A minibinder against a DUF2262 protein from Gemmata

The target, a DUF2262 domain-containing protein from Gemmata (possibly one domain of it): MDDSLIRDGTLGPVLWDEEWRWWRFRVGAFGGRRVMGYIFPTDQAVPMSGVEFETIRGHVAWICENEPTMLKLVVDRMYSWWERTEWAEELRSSITNPELFREQLQLECVHFKGDVAEVGYGTGDLMNAHSFWIIFNQPGLLPEKVMWG

The starting design, an 87-residue minibinder: MRRFRSLRERKAEAIRLINDFSFDYRRGYGDPDENDEPPPISFREKMELLRAAVRSGNFRELRRLRERFDDPEISEIILELIEIFEE

Predicted starting complex, target first:
Amino acid sequence: MDDSLIRDGTLGPVLWDEEWRWWRFRVGAFGGRRVMGYIFPTDQAVPMSGVEFETIRGHVAWICENEPTMLKLVVDRMYSWWERTEWAEELRSSITNPELFREQLQLECVHFKGDVAEVGYGTGDLMNAHSFWIIFNQPGLLPEKVMWG
Amino acid sequence: MRRFRSLRERKAEAIRLINDFSFDYRRGYGDPDENDEPPPISFREKMELLRAAVRSGNFRELRRLRERFDDPEISEIILELIEIFEE
């Protein structure tokens, strides 16, 4: 592992992961779970620019302040779709409403590249380790779509 | 040029290709507005399998995974990965 370290006043330690060739740092804690952020280099840029750091700080600030809004979006978009899938069949008797569906979701990670942040919600048993993703093309602009993958 | 890229350099390029692909692909992947259902192997697991094959230099596994996943866009990336190592 490349042991390169960048210390940012807001993001804290930002560490190079030589195995995956990305930077990682702690975004925060959500529901008692530590959430890591992963920064994909945009070019051959091992050194990240100050503008990239400001953009990421903006994303992190919004995510930390607005996690319930993001979770609501995921539930509003995905519950009725999930209910129609074969994955729901064995859970139908135990996951009977959107609130129970919501309780299965956990913010798991955030990925960053350029101006983009992707916020990933783990689905547990709902979808056999698939995740739901909210994609921000700029800090503070909540998208209309939720993706899965 | 007398010298080609080292195995270490090729693996690093291959990992970068997988990372870029996984990020870009996910941005357009899995729109639930249609009658799509999740495949049995998650996208994340598929990328982990590709990375493992790259780390081990196992081209036979890359070809096997290409057939198993049966996905045109992933297939193209696997062919690029193989080309990096056959350079």

The target's site spans a turn around Trp20, strands bearing Phe40's neighbors His111, Lys113 and Trp133, a loop carrying His130, helical residues Trp81 and Trp87, and the tail around Trp148. The binder meets it with two helices and the loop between them. All structures and outcomes here come from a structure prediction model, with no binding measured. Each round changes binder residues in the running best, and the partners they touch are the target's.

The opening round is P38K, at a loop proline resting on the target's Trp87. The modelled interaction holds steady, so the starting design stays. Lysine touches Glu86 as well as Trp87, without forming a salt bridge.

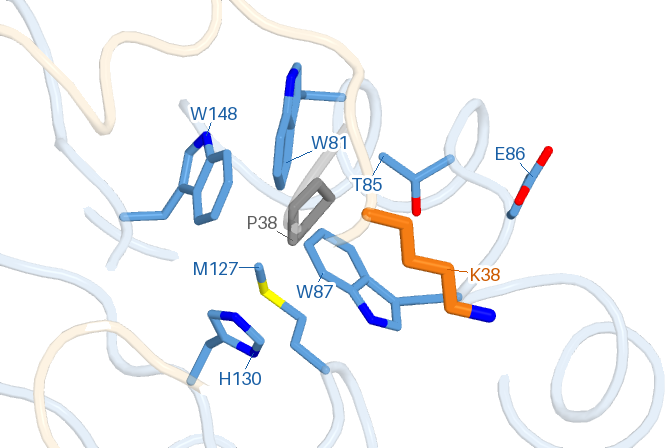
P38K near the target's Glu86 and Trp87, with the old side chain gray, the new one orange and target residues blue. The close-ups each come from a single predicted structure, whose polar contacts are dashed; the discussion ignores those that don't recur across predictions.

S42E replaces a loop serine lying against the target's His130. The variant is far less likely to bind, by the model, and is dropped. It has no reliable placement, perhaps because a long, charged side chain does not fit here.

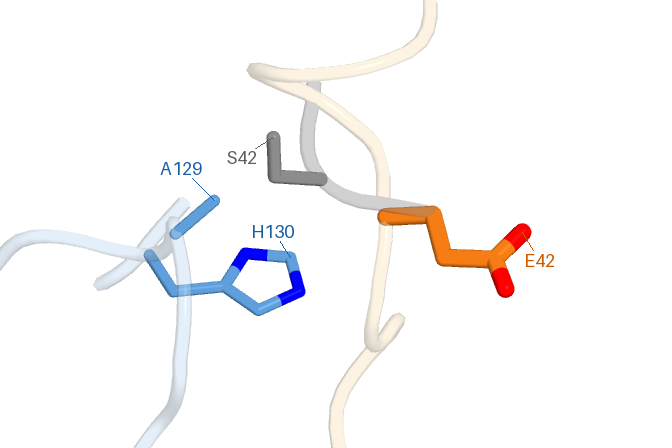
S42E beside the target's Ala129 and His130.

D20V + P39Y alters the first helix's Asp20, salt-bridged to the target's Lys113, and the loop's Pro39, which touches Trp148 and His130 and hydrogen-bonds to the latter through its backbone. The modelled interaction gets weaker, and both changes are discarded. With the pose uncertain, either lost charge or added bulk could be responsible.

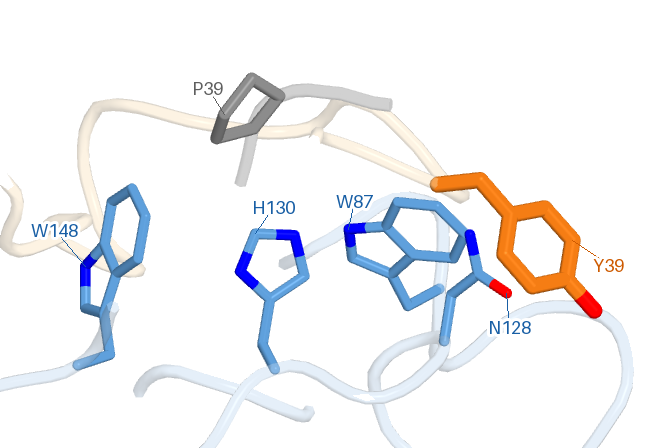
P39Y laid onto the earlier pose, near the target's His130 and Trp148.

R26I + R51L exchanges two helical arginines. Arg26 hydrogen-bonds to the target's His111, pairs with Glu118 and lies on Trp133, while Arg51 pairs with Glu19 and touches Trp20. The design is more likely to bind, by the model, and becomes the running best. Ile26 meets Trp133 and Gly149, and Leu51 keeps Trp20. Nonpolar packing may offset the lost salt bridges, though this round cannot divide the credit.

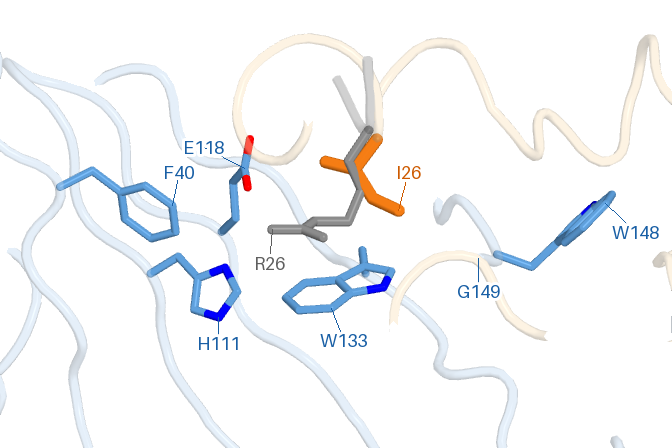
R26I among the target's His111, Glu118, Trp133 and Gly149.

L51R restores arginine in the second helix, where leucine touches the target's Trp20. The modelled interaction gets stronger, and the change is kept. Arg51 reaches both Trp20 and Trp22, probably because its long chain and flat, charged tip suit aromatic rings. Only R26I now separates the running best from the start, isolating it as a gain.

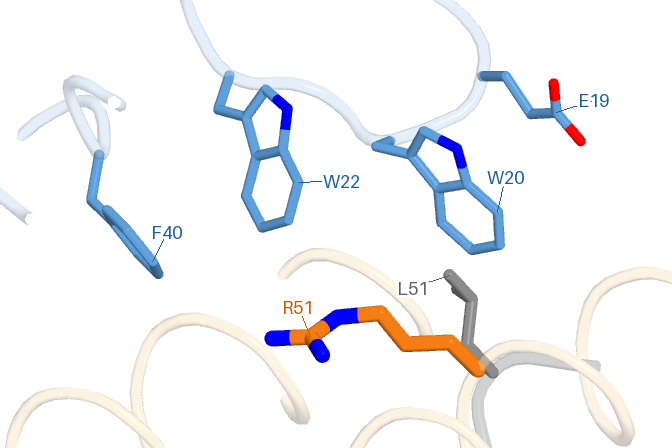
L51R beside the target's Trp20 and Trp22.

In P38W + P39E + R55L, Pro38 starts out among the target's Trp81, Thr85, Trp87, Met127 and Trp148, Pro39 against His130 and Trp148, and the second helix's Arg55 against Trp20, paired with Glu19. Binding becomes more likely, by the model, and all three changes carry forward. Trp38 lies on Glu86 and Trp87, Glu39 keeps the backbone bond to His130, and Leu55 covers Glu19 and Trp20. The binder's Arg27 gains a salt bridge to Glu118. No single change can be credited.

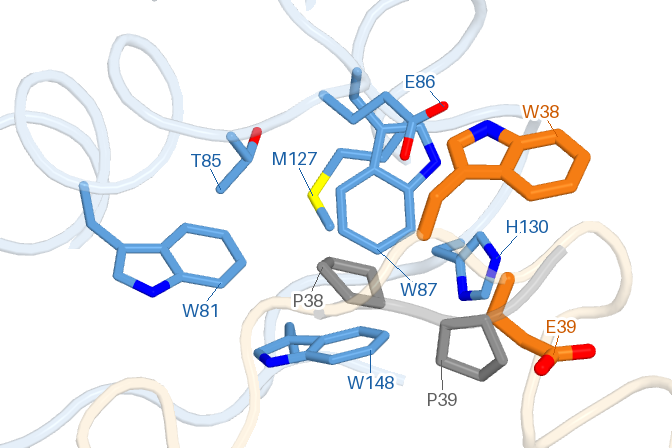
P38W and P39E near the target's Glu86, Trp87 and His130.

P40R replaces a loop proline whose backbone hydrogen-bonds to the target's Asn128. The modelled interaction is essentially unchanged, and proline stays. Arginine only grazes Asn128 and His130, apparently finding no useful partner.

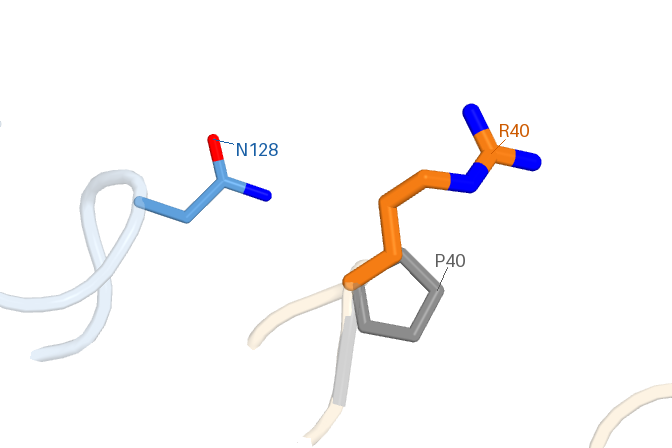
P40R next to the target's Asn128.

D31E + P32V + E37Q reworks the loop. Asp31 pairs with the target's Lys145, Pro32 nestles among Met78, Trp81, Met147 and Trp148, and Glu37 hardly reaches the target. The modelled interaction gets much weaker, and the set is rejected. Glu31 keeps its salt bridge and Gln37 remains peripheral, but Val32 touches only Trp81. Losing proline's rigid fit is a plausible, unisolated cause.

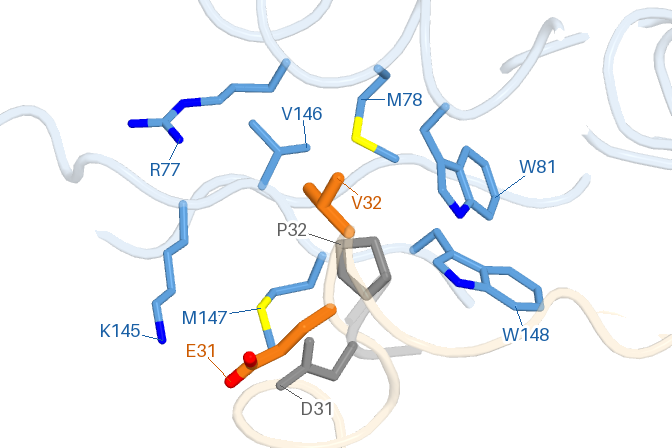
P32V and D31E near the target's Met78, Trp81, Lys145 and Trp148.

E39Q + R44W + R51K involves Glu39, on the target's His130, the second helix's Arg44, paired with Glu108, and Arg51, on Trp20 and Trp22. By the model, binding is far less likely, so none is kept. Gln39 retains the backbone bond and Trp44 finds Phe40, His111 and Trp133, but Lys51 misses Trp22. The binder's Asp24 and Arg27 lose their salt bridges, hinting at a shifted first helix.

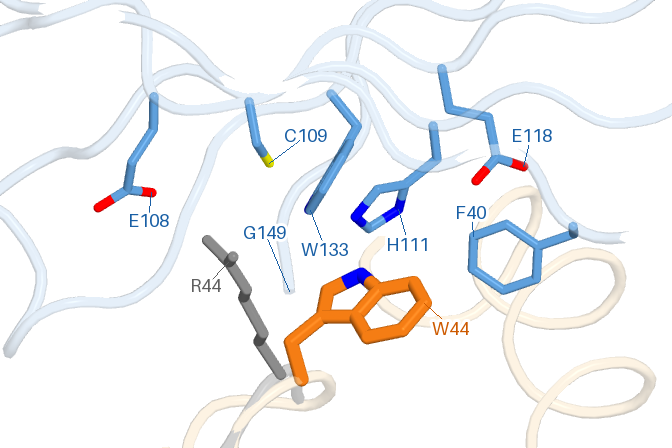
R44W among the target's Phe40, Glu108, His111 and Trp133.

N19H + E39D changes the first helix's Asn19, which touches the target's Phe40 and hydrogen-bonds to the Trp20 backbone, and shortens Glu39 beside His130. The modelled interaction weakens sharply, and the pair is dropped. Both new residues preserve those contacts, and His19 adds Trp22. The binder's Ile15 leaves Trp20 and its Asp24 leaves Lys113, but the contacts do not clearly explain so large a loss.

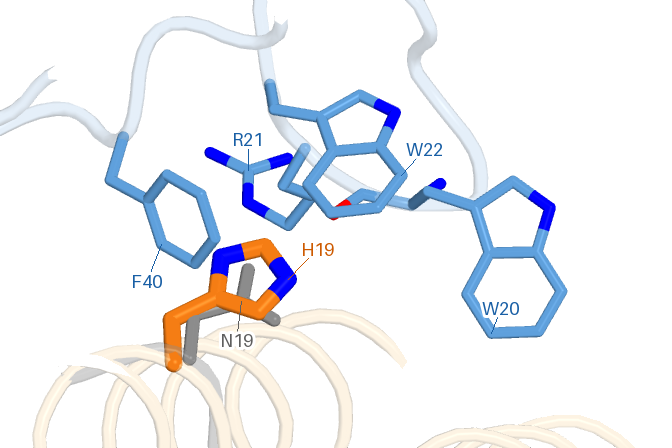
N19H near the target's Trp20, Trp22 and Phe40.

R16S + R44S trims Arg16, which touches the target's Gln44 near the like-charged Arg21, and Arg44, the partner of Glu108. The variant is about as likely to bind, by the model, and is not adopted. Ser16 hydrogen-bonds to Gln44 while Ser44 makes little contact, suggesting that the Glu108 bridge is dispensable.

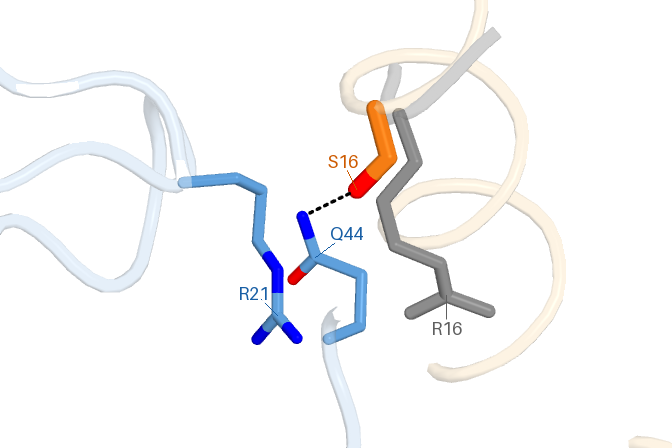
R16S beside the target's Arg21 and Gln44.

I41M + R44Y changes a loop isoleucine that skims the target's His130, along with the arginine paired with Glu108. The modelled interaction stays level, and the running best stands. Met41 remains marginal and Tyr44 lies on His111 and Trp133, a gain possibly cancelled by lost backbone bonds from the binder's Gly30 and Pro40.

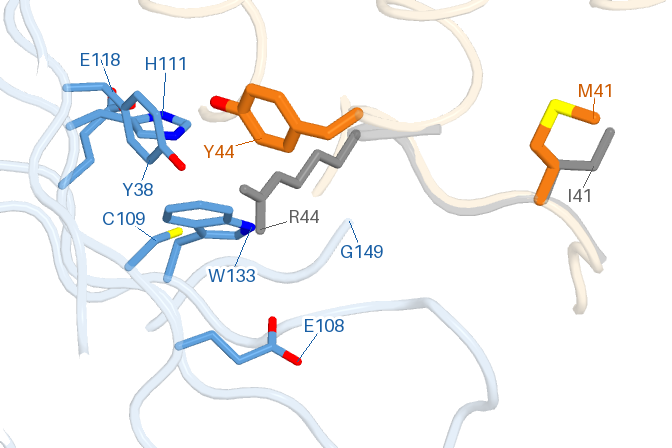
R44Y and I41M, with the target's Glu108, His111 and Trp133.

I15L swaps a first-helix isoleucine, set against the target's Trp20 and Arg21, for its isomer. Binding is much less likely, by the model, and isoleucine stays. No dependable pose emerges, which suggests that shape matters here beyond hydrophobicity.

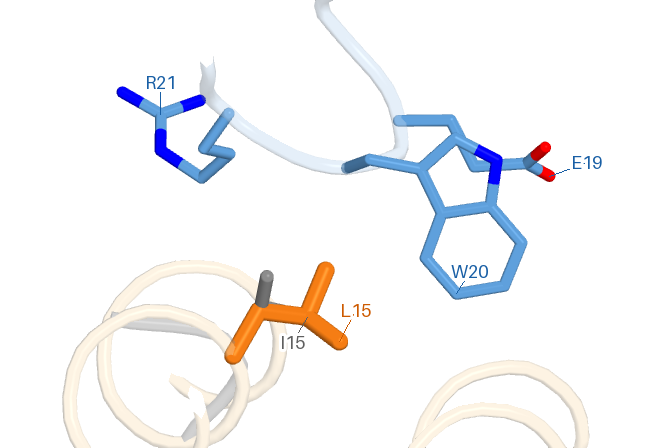
I15L laid onto the earlier pose, beside the target's Trp20 and Arg21.

R44M + L55E replaces Arg44, paired with the target's Glu108, and Leu55, on Glu19 and Trp20. The modelled interaction scarcely moves, and neither is retained. Met44 touches Trp133, and Glu55 sits near the like-charged Glu19. Both positions appear forgiving.

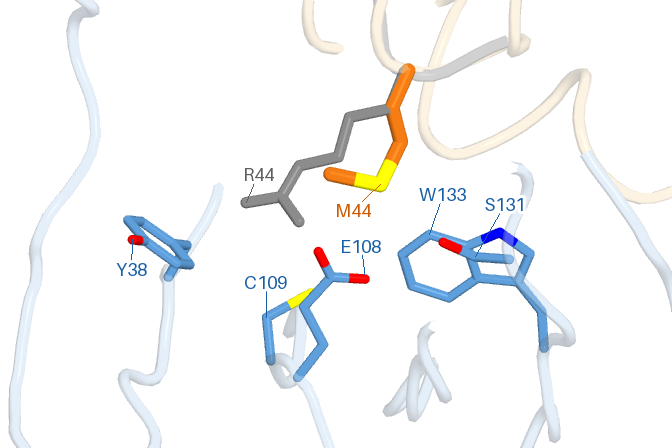
R44M near the target's Glu108 and Trp133.

I15E puts an acid in place of the isoleucine on the target's Trp20 and Arg21. The modelled interaction gets far weaker, and the change is discarded. The model cannot settle on a pose despite the nearby arginine. Taken with leucine, this points to a need for isoleucine's particular nonpolar shape.

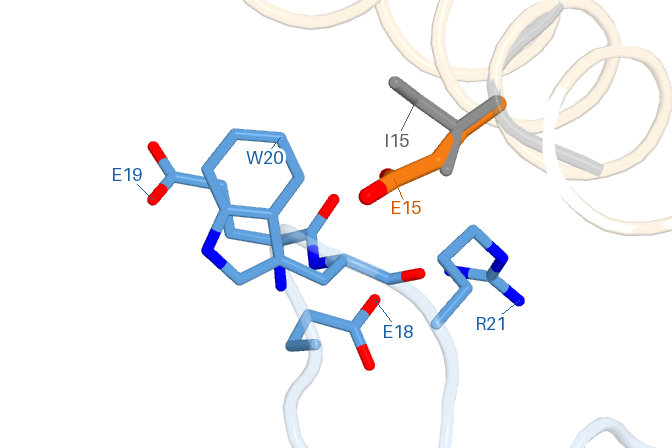
I15E laid onto the earlier pose, near the target's Glu19, Trp20 and Arg21.

F43Y adds a hydroxyl to a second-helix residue that touches the target's Gly149 and shares a backbone hydrogen bond with it. Binding is about equally likely, by the model, so phenylalanine remains. Tyrosine loses the bond but keeps the packing, which may be enough.

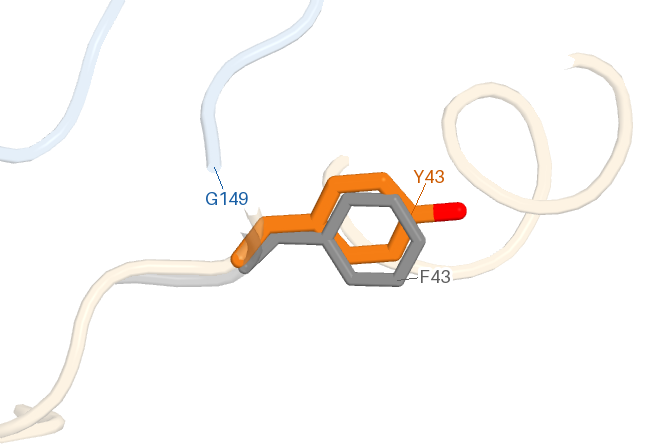
F43Y against the target's Gly149.

I26L + G30S alters Ile26, on the target's Trp133, and the loop's Gly30, whose backbone hydrogen-bonds to Trp148. The design is far less likely to bind, by the model, and is set aside. Ser30 keeps a backbone bond, but Leu26 has no lasting contact. The binder's Tyr29 moves onto Glu118 and Trp133 as its Arg27 loses Glu118 and Ile135. Either change might drive this rearrangement.

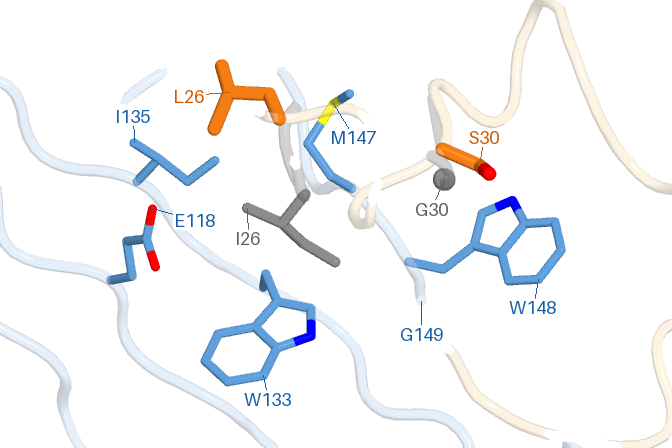
I26L and G30S near the target's Glu118, Trp133 and Trp148.

F23V + D31K changes the first helix's Phe23, seated among the target's Phe40, His111, Phe112, Lys113, Val116 and Glu118, and Asp31, paired with Lys145. The modelled interaction weakens greatly, and both are rejected. No trustworthy pose remains. Valine would underfill the pocket and lysine would repel Lys145, so either could account for it.

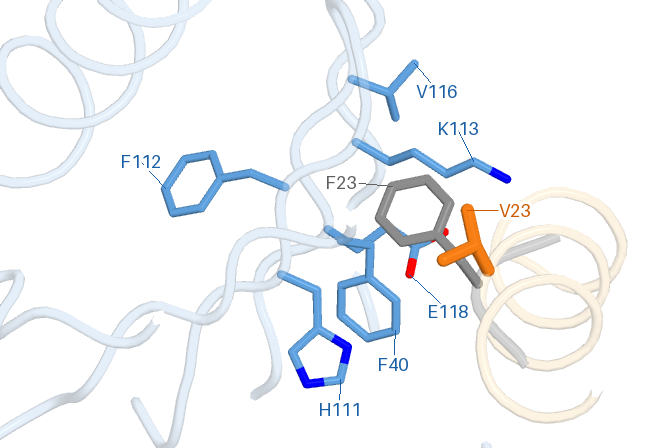
F23V laid onto the earlier pose, among the target's Phe40, His111, Lys113 and Val116.

F23G + N35H + L55I strips the same phenylalanine from its pocket and changes the loop's Asn35, on the target's Trp148, and Leu55, on Glu19 and Trp20. By the model, binding becomes far less likely, and nothing carries forward. The pose is again unresolved. An emptied pocket and a glycine-loosened helix are likely suspects, though neither is isolated.

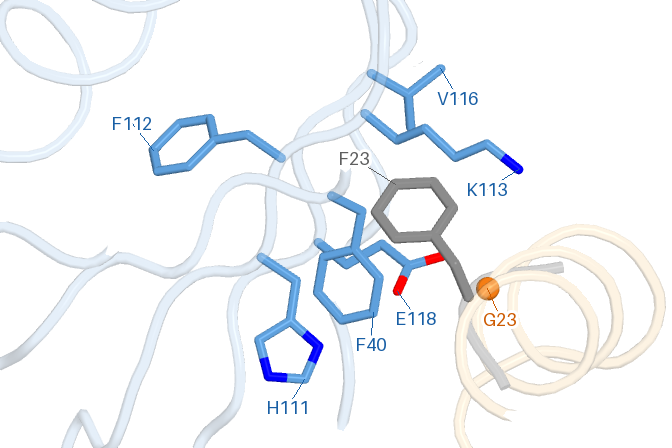
F23G laid onto the earlier pose, among the target's Phe40, His111, Lys113 and Val116.

The best design overall is R26I + P38W + P39E + R55L, with a confidently predicted interface and a modelled interaction far stronger than at the start.

Its sequence: MRRFRSLRERKAEAIRLINDFSFDYIRGYGDPDENDEWEPISFREKMELLRAAVLSGNFRELRRLRERFDDPEISEIILELIEIFEE

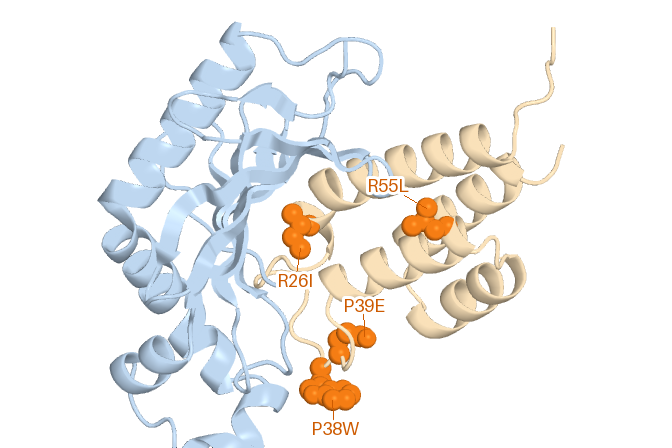
The final complex, with the target pale blue, the binder pale orange and side chains differing from the start as orange spheres.

Against this target, the predictions favor close-fitting nonpolar residues on the binder's first helix: Ile15 on the target's Trp20 and Arg21, Phe23 in the pocket by Phe40 and His111, and Ile26 on Trp133. Around them, the binder's Asn19 bonds to the Trp20 backbone, its Asp20 and Asp24 meet Lys113, and its Arg27 meets Glu118. In the loop, they favor Gly30 and Pro32 against the target's Trp148, an acid at 31 facing Lys145, and a small Ser42 by His130. Binder Trp38, Glu39 and Leu55 are favored as a group, and arginine beats leucine at 51, beside the target's Trp20 and Trp22.

Binder positions 16, 38, 40, 41, 43, 44 and 55 each accept some substitution with little predicted effect. The clearest things to avoid are leucine or glutamate at 15 and glutamate at 42. Shrinking Phe23 or disturbing Gly30 and Pro32 also looks costly in the model, though that evidence comes only from combined changes.